# Reading the interface of a minibinder for ubp2

The starting design is an 85-residue minibinder that lays two helices against its target, the ubiquitin-specific protease ubp2 from Mucorales. The target sequence may represent a single domain.

Target sequence: MSDTIFIAVHVGAGYLSRTKESKYTSACKKACLSAMAILKKDGSSIQAVTEAIKQLENDPSTNAGYGSNLSLTGKVECDASLMTGKTGTFGAIGAASGLRNPIETPYQMITETEKGLLSLGRIPPMFLAGKGAADWAKARGIPTVEDDELVEPNAQKTYLKHIQMLVDEQDSQNADLGHDTVGAICIDSNGDIAAGVSSGGISLKSPGRVGEAAMYGSGCWAQNEIRNLPGVACSTTGTGEQIMRTMFTYKCVERLLKEDDIQAAVVDALNKDFLESPMLNIYDQKSVGTIALRSQKSHGKTRVEFWFGHVTEDMGIGYLSGTMKAPKAFVSRKVSSNDKVVSRGWLIP

Starting design: GGEEARKRRLRRIYIRQFDVSVRLYYAIRAKMERLGPGTPGYNDFELILPHLARQMARNIAYFADVSDDTAQRRRMERDMAAALQ

A model of the two together, with the target as the first chain:
Amino acid sequence: MSDTIFIAVHVGAGYLSRTKESKYTSACKKACLSAMAILKKDGSSIQAVTEAIKQLENDPSTNAGYGSNLSLTGKVECDASLMTGKTGTFGAIGAASGLRNPIETPYQMITETEKGLLSLGRIPPMFLAGKGAADWAKARGIPTVEDDELVEPNAQKTYLKHIQMLVDEQDSQNADLGHDTVGAICIDSNGDIAAGVSSGGISLKSPGRVGEAAMYGSGCWAQNEIRNLPGVACSTTGTGEQIMRTMFTYKCVERLLKEDDIQAAVVDALNKDFLESPMLNIYDQKSVGTIALRSQKSHGKTRVEFWFGHVTEDMGIGYLSGTMKAPKAFVSRKVSSNDKVVSRGWLIP
Amino acid sequence: GGEEARKRRLRRIYIRQFDVSVRLYYAIRAKMERLGPGTPGYNDFELILPHLARQMARNIAYFADVSDDTAQRRRMERDMAAALQ
Repeated sequence: MSDTIFIAVHVGAGYLSRTKESKYTSACKKACLSAMAILKKDGSSIQAVTEAIKQLENDPSTNAGYGSNLSLTGKVECDASLMTGKTGTFGAIGAASGLRNPIETPYQMITETEKGLLSLGRIPPMFLAGKGAADWAKARGIPTVEDDELVEPNAQKTYLKHIQMLVDEQDSQNADLGHDTVGAICIDSNGDIAAGVSSGGISLKSPGRVGEAAMYGSGCWAQNEIRNLPGVACSTTGTGEQIMRTMFTYKCVERLLKEDDIQAAVVDALNKDFLESPMLNIYDQKSVGTIALRSQKSHGKTRVEFWFGHVTEDMGIGYLSGTMKAPKAFVSRKVSSNDKVVSRGWLIP
Repeated sequence: GGEEARKRRLRRIYIRQFDVSVRLYYAIRAKMERLGPGTPGYNDFELILPHLARQMARNIAYFADVSDDTAQRRRMERDMAAALQ
């Protein structure tokens, strides 16, 4: 028994109210269990990540798929991406409407890209946007829905509240415009790593706004162990423009590839590469959280380190390994106003 | 709970969201008159108004799916017509 299989998920970093905590943790546990069922049947890490994220997208309490925040025009527009560490293949959609499960399209994009070039040697796409993404998915039998079927009643209520705040010119108030993104990281029994992320984006966004969840190097990363480099995955949530402006996710990955101490790597990425970045000087509030895994073969066994970190008040997290009796899920919360970063993790047995 | 409790909750939600949409529609039109065309605030409100109008109609339809209260539906229809006039 030498396989290490592991799934971790997040449901965003921001303000995760205590009254909804059990909804967040239940969503994380359900997603982990569904992904682990795939892994225990010798399914791939990319299949497991996709399943975990589909479960989260279907949960009305998350800002992905059903339950997403609404744009200025009251529509759900989703960003989603997947990456496989086995081949380095990436698939993404941005600002796409009418997809029941946004993450299914990146999965199909990866599947088709791994079959090679298109007719006439055309390059398969890494990223599809808007109507083109939805049409591409529909042509492949991926379920589509009418735009208003993704509008969850509490999301509509929140939209009207935020429009009222806009009318009242409450620019100085700390409005919770929604930062919940869902994501997953995974290693399967072959040691293949995958990562994914899905988001409805920020409330009252301009139609067509694309955040980090769709952007290469920003929403997620997955890279298998090769030679002397460990395997690494990240899935990141927060304010998409800030994550993109700092290149946070890939800088965190670079630290994980080079630094022995995974906690120091995650903490330094959050402090030095994000909070202290001059690229964020225009922002009053800075928001990021990430989950990471690092794997390395040692003495014939694959060791897996799982770490998370966030600069926000809260982050919702779940994880499950093949040897654990049940998933663990919790909302990580800052304890003191003096804390800049919260970070913890485990060596997975 | 049960099904009837779910329908009662939905009826309240759809009526409330409808009434808020109507109030916001009037408020936004008034705000746009003060701002004038071409300003950033005006441009955002221009994107919002058509959605509020569509949402009024959708809330009436959603209400009708969970209620036989014809008088309430007709009141909502009249309020929508007045706002969009």

The binder's first helix follows a target helix running from about P153 to V167. Its second helix touches that same stretch, while also reaching the target's L72–G74 loop and D148. All structures and binding outcomes here are computational estimates, and none has been measured. Each step is compared with the parent, meaning the best design up to that point.

## 1. L47F

L47, on the binder's second helix, rests against target T73. What happens when L47F puts an aromatic ring there?

The mutation is computed to be unfavorable, and the parent stays. F47 touches target L72 as well as T73, so added contact is no guarantee of improvement. The rigid ring may fit this loop less comfortably than leucine.

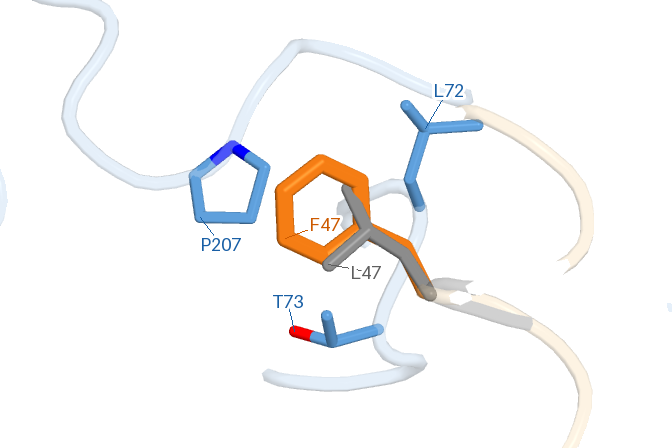
L47F beside target L72, T73 and P207, with the old side chain gray, the new one orange and target residues blue. Throughout, dashed lines are the polar contacts of just the one model drawn; only those that persist from model to model count as bonds in the text.

## 2. F45G

Binder F45, also on the second helix, lies against target L166 and V167. How does removing its side chain with F45G affect the design?

The change is computed to be about neutral and is not kept. G45 makes no lasting contact, but binder A27 now meets target V167 and binder I28 meets target I163. These gains may offset the missing ring.

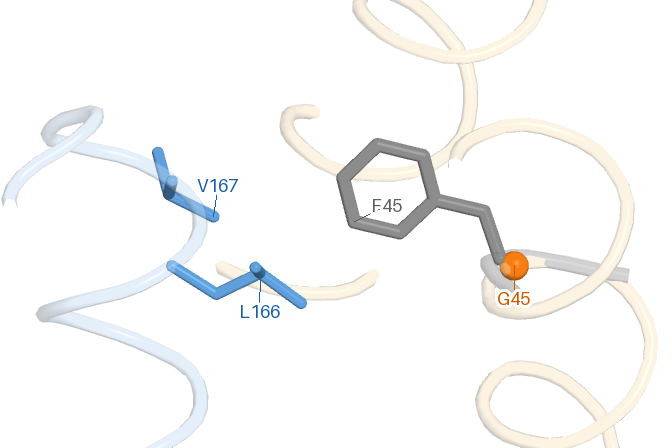
F45G with target L166 and V167.

## 3. F45L

What if F45L instead offers target L166 and V167 a smaller hydrophobic side chain in place of the ring?

This version is computed to be unfavorable, so phenylalanine remains. L45 keeps target L166 but loses V167. The contacts do not explain why leucine costs more than glycine.

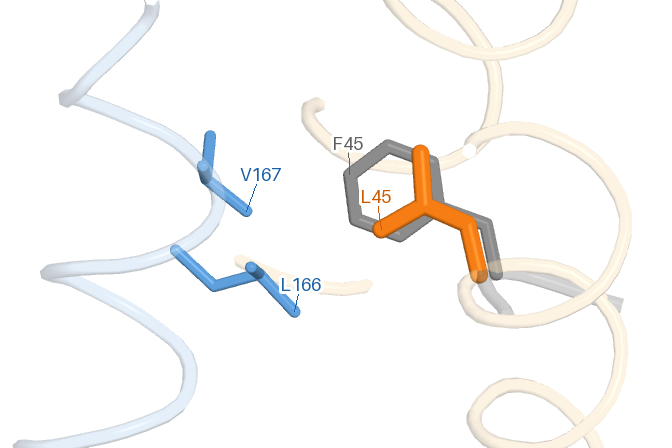
F45L with target L166 and V167.

## 4. L24S, R58V and Y62K

On the binder's first helix, L24 sits among target L160, I163 and Q164. On the second, R58 grazes target D148 and Y62 hydrogen-bonds to it. What do L24S, R58V and Y62K do together?

The combination is computed to be strongly unfavorable and is dropped. S24 only brushes target I163 and Q164, while V58 and K62 have no stable partners. Lost hydrophobic packing and the lost hydrogen bond could both matter, but their effects cannot be separated.

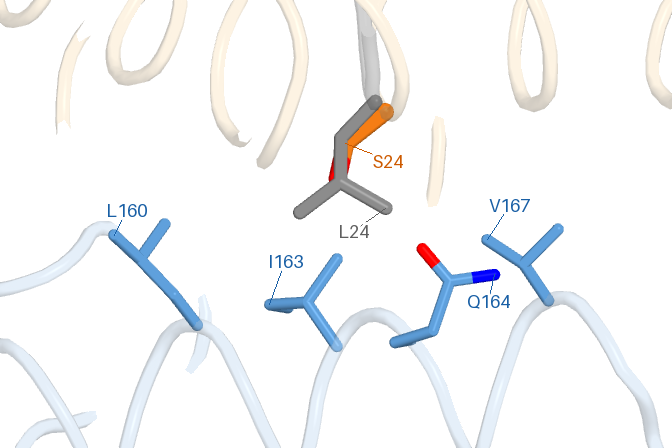
L24S with target L160, I163, Q164 and V167.

## 5. H51G

H51, on the binder's second helix, hydrogen-bonds to the backbone of target T73 and presses against T73, G74 and Y159. What follows when H51G takes that side chain away?

The result is computed to be strongly favorable, and this design becomes the parent. G51 hardly touches the target, yet binder A27 and K31 now pack against target V167, and binder L47 reaches target L72. Histidine may have been propping the surfaces apart, with glycine letting them settle together.

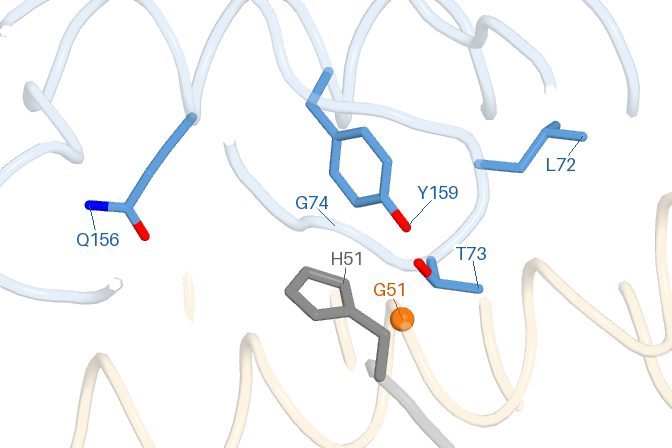
H51G with target L72, T73, G74, Q156 and Y159.

## 6. G51L

Binder G51 only skims target L72, T73, G74 and Y159. How does the design respond when G51L supplies a hydrophobic side chain?

Leucine is computed to be strongly unfavorable, and glycine stays. L51 meets target T73 and G74, but the contacts gained in the previous step disappear, although others form. Bulk here again seems to shift how the binder sits.

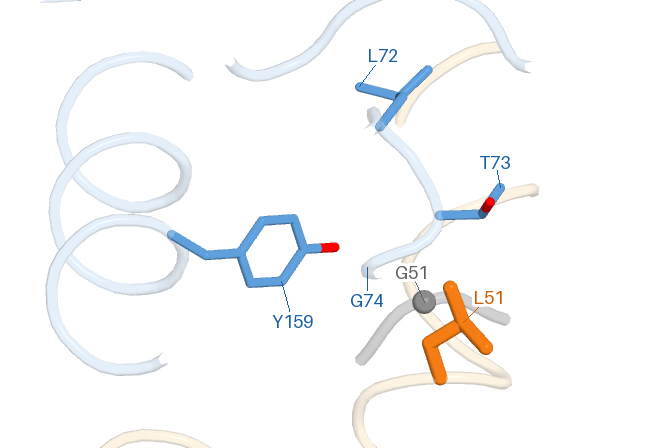
G51L with target L72, T73, G74 and Y159.

## 7. Q17L

Q17, on the binder's first helix, leans on target Q156 and L160. What comes of exchanging its amide for hydrocarbon with Q17L?

The exchange is computed to be favorable and is carried forward. L17 lies against target P153, Q156 and K157. Leucine probably suits the proline ring and the carbon-rich stems of glutamine and lysine, which offer nonpolar surface despite their polar tips.

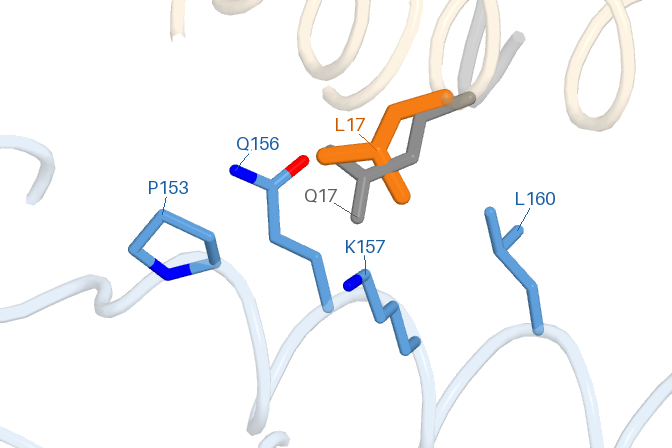
Q17L with target P153, Q156, K157 and L160.

## 8. R58E

In this parent, binder R58 forms salt bridges with target D147 and D148, touches V151 and hydrogen-bonds to the backbone of G74. What does reversing its charge with R58E do?

Computed to be unfavorable, the reversal is set aside. E58 still touches target D148, but the salt bridges and backbone bond are gone. Their loss, along with repulsion between neighboring negative charges, likely accounts for the decline.

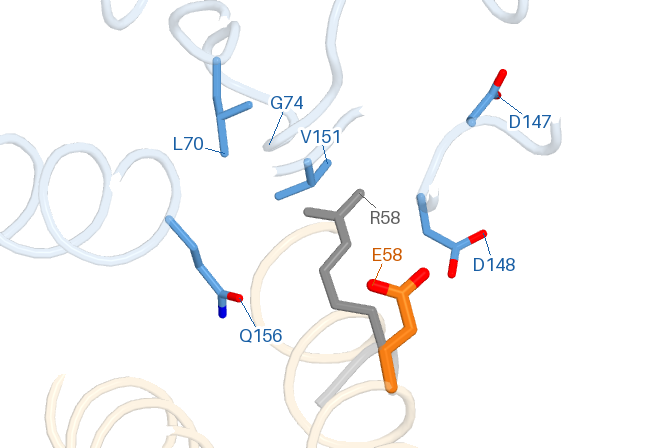
R58E with target L70, G74, D147, D148, V151 and Q156.

## 9. N59T

N59, on the binder's second helix, hydrogen-bonds to target Q156. Does it matter if N59T replaces its amide with a branched, hydroxyl-bearing side chain?

The computed outcome is essentially unchanged, and the parent keeps asparagine. T59 also bonds to target Q156, suggesting that either small polar residue can fill this role.

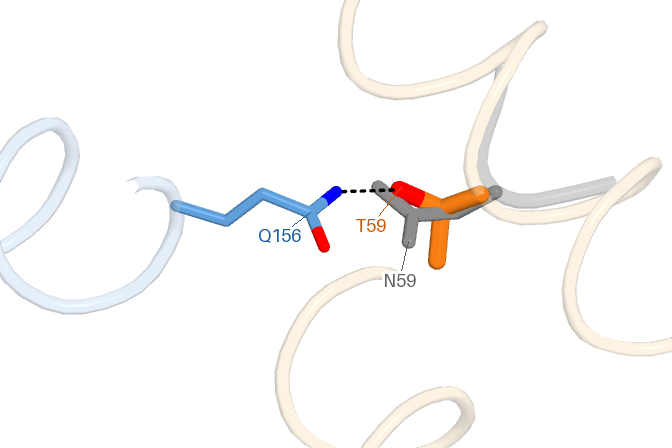
N59T with target Q156.

## 10. K31E

K31, on the binder's first helix, lies along target V167 and makes a salt bridge with E169. How does the design fare with K31E?

This mutation is computed to be strongly unfavorable, so lysine stays. The model cannot place the binder reliably, leaving no new contacts to interpret. A plausible cause is that attraction to target E169 turns into repulsion.

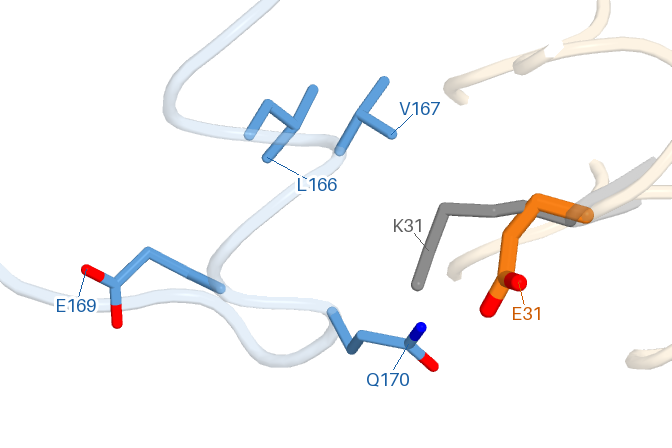
K31E with target L166, V167, E169 and Q170.

## 11. L17V, R23L and L47V

Binder L17 touches target P153, Q156 and K157, binder R23 hydrogen-bonds to target Q164, and binder L47 covers target L72 and T73. What is the joint effect of L17V, R23L and L47V?

Together they are computed to be strongly unfavorable, and none is kept. V17 contacts target Q156 and L160, L23 finds no consistent partner, and V47 retains only target L72. Shorter reach and a missing hydrogen bond may both contribute, though no single mutation can be blamed.

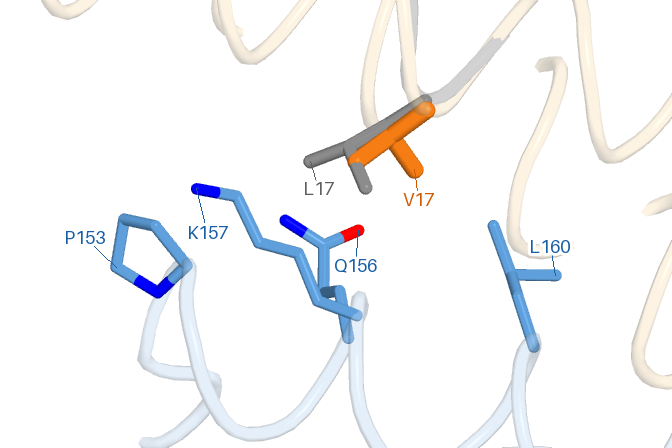
L17V with target P153, Q156, K157 and L160.

## 12. Y62W

Binder Y62 rests on target D148 and hydrogen-bonds to its backbone. What changes with the larger ring system of Y62W?

The swap is computed to be roughly neutral, and tyrosine stays. W62 moves onto target V151 and P153, while binder L17 loses touch with that proline. One set of contacts appears to replace another of similar value.

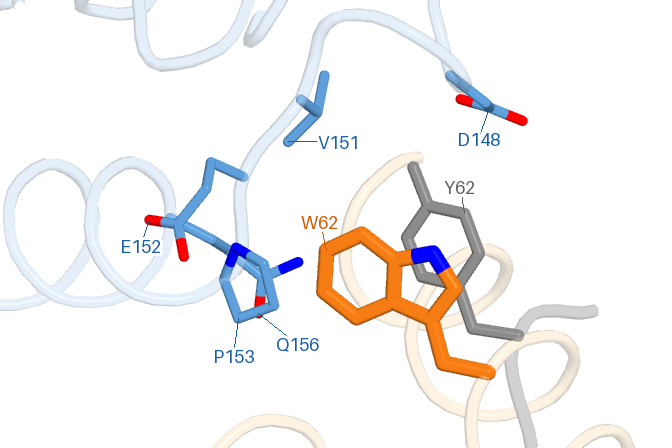
Y62W with target D148, V151, E152, P153 and Q156.

## 13. Q55Y

Q55, on the binder's second helix, hydrogen-bonds to target Q156 and touches Y159. Where does Q55Y take the design?

Tyrosine here is computed to be strongly unfavorable and is not adopted. Y55 reaches target L70, G74, V151, Q156 and Y159, even bonding to the G74 backbone. However, binder L17, A27 and I28 all give up contacts, suggesting that the ring finds room at the first helix's expense.

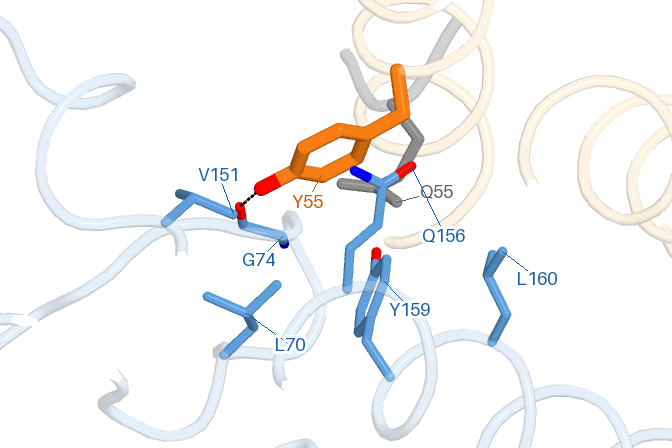
Q55Y with target L70, G74, V151, Q156, Y159 and L160.

## 14. N59E

Binder N59 offers target Q156 a neutral hydrogen-bonding partner. What if N59E makes it longer and negatively charged?

The effect is computed to be strongly unfavorable, leaving the parent in place. E59 merely grazes target Q156 and L160, and binder L17 loses its packing against target P153 and Q156. Since threonine keeps the hydrogen bond and is tolerated, this position probably needs a compact, uncharged polar group.

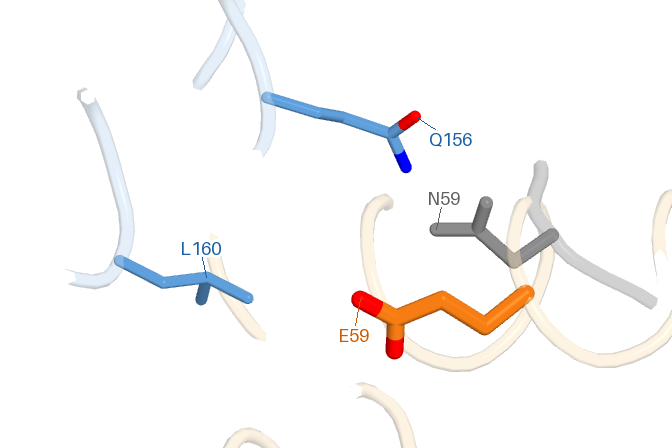
N59E with target Q156 and L160.

## 15. G51E

Binder G51 remains in faint contact with the target's L72–G74 loop and Y159. How does G51E, with its flexible acidic side chain, compare?

It is computed to be strongly unfavorable, and glycine is retained. E51 presses on target T73, G74 and Y159, while binder L17, A27 and I28 lose contacts along the target helix. As with histidine and leucine, crowding is a likely cause.

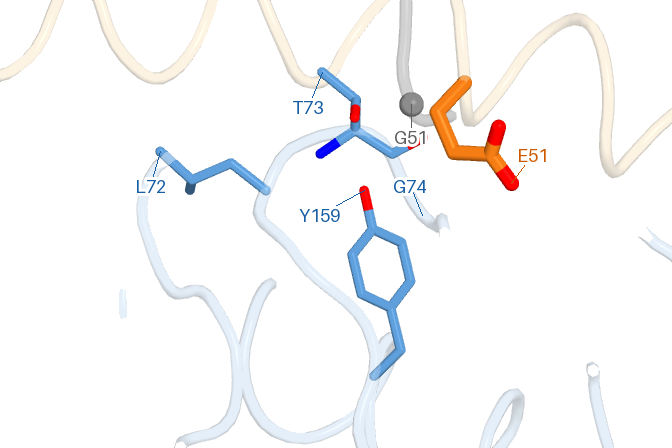
G51E with target L72, T73, G74 and Y159.

## 16. I28V, G41L and Q55N

Binder I28, on the first helix, touches target I163 and V167. On the second, G41 has no regular partner, and Q55 engages target Q156 and Y159. What happens when I28V, G41L and Q55N arrive together?

The set is computed to be favorable, and all three pass into the parent. V28 touches the target only lightly, L41 gains target L166, and N55 preserves the hydrogen bond to target Q156. New hydrophobic contact or reduced bulk could be responsible, but no mutation is tested alone.

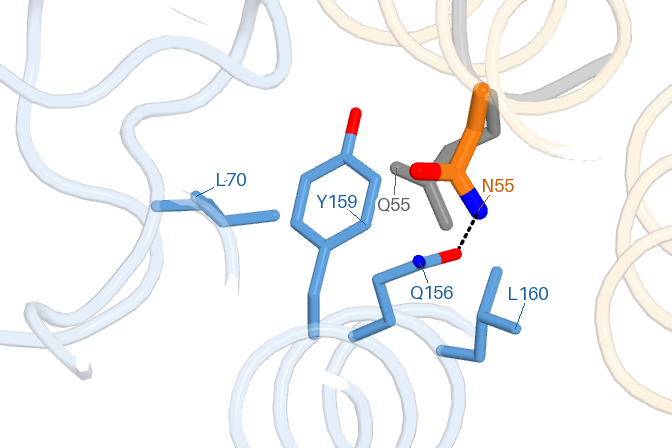
Q55N with target L70, Q156, Y159 and L160.

## 17. G51N

Binder G51 still just brushes target L72, T73, G74 and Y159. What does the small, neutral amide of G51N bring?

Asparagine is computed to be strongly unfavorable, so the parent stands. N51 touches target T73 and hydrogen-bonds to Y159, but binder L17, L52 and R54 lose packing against target P153, I163 and K75, respectively. Even this modest side chain seems too large.

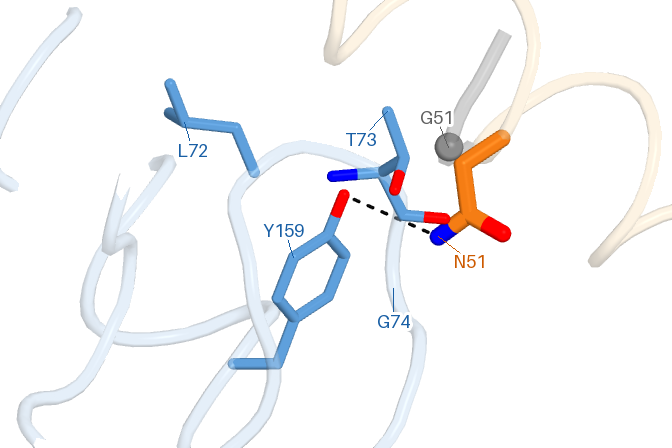
G51N with target L72, T73, G74 and Y159.

## The resulting design and what the target wants

The best design comes from step 16 and carries Q17L, I28V, G41L, H51G and Q55N. It is computed to be far more favorable than the start, and its interface is predicted with confidence.

Final design: GGEEARKRRLRRIYIRLFDVSVRLYYAVRAKMERLGPGTPLYNDFELILPGLARNMARNIAYFADVSDDTAQRRRMERDMAAALQ

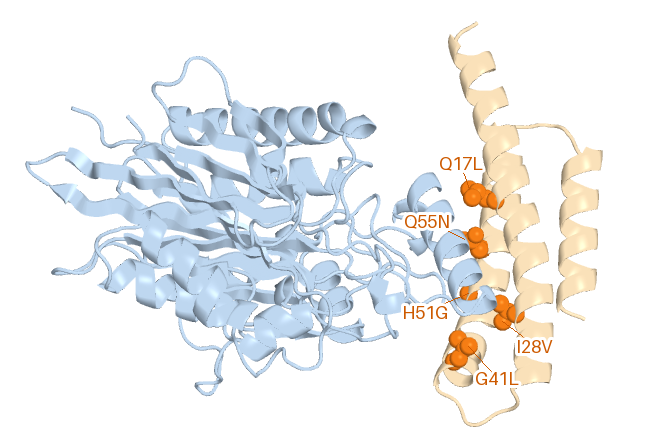
The final complex, with the target pale blue, the binder pale orange and side chains that differ from the start shown as orange spheres.

Along the target helix, the predictions favor a hydrophobic binder face. Leucine at binder position 17 covers target P153, while binder V20, L24, I48 and L52 meet the patch around target L160 and I163. Binder L41 and F45 lie against target L166, though the first is never tested alone and the second can become glycine with little change.

Around that face, they favor positive charges at binder positions 31 and 58, opposite target E169 and D148, and modest, neutral polar side chains at 55 and 59 that hydrogen-bond to target Q156. Binder position 62 accepts tyrosine or tryptophan.

The clearest predicted preference is for glycine at binder position 51, facing the target's L72–G74 loop, where histidine, leucine, glutamate and asparagine all fare much worse. The predictions also argue against glutamate at binder positions 31, 58 and 59, and against aromatic bulk at 47 and 55. Near this loop, they favor leaving enough room for both binder helices to settle against the target.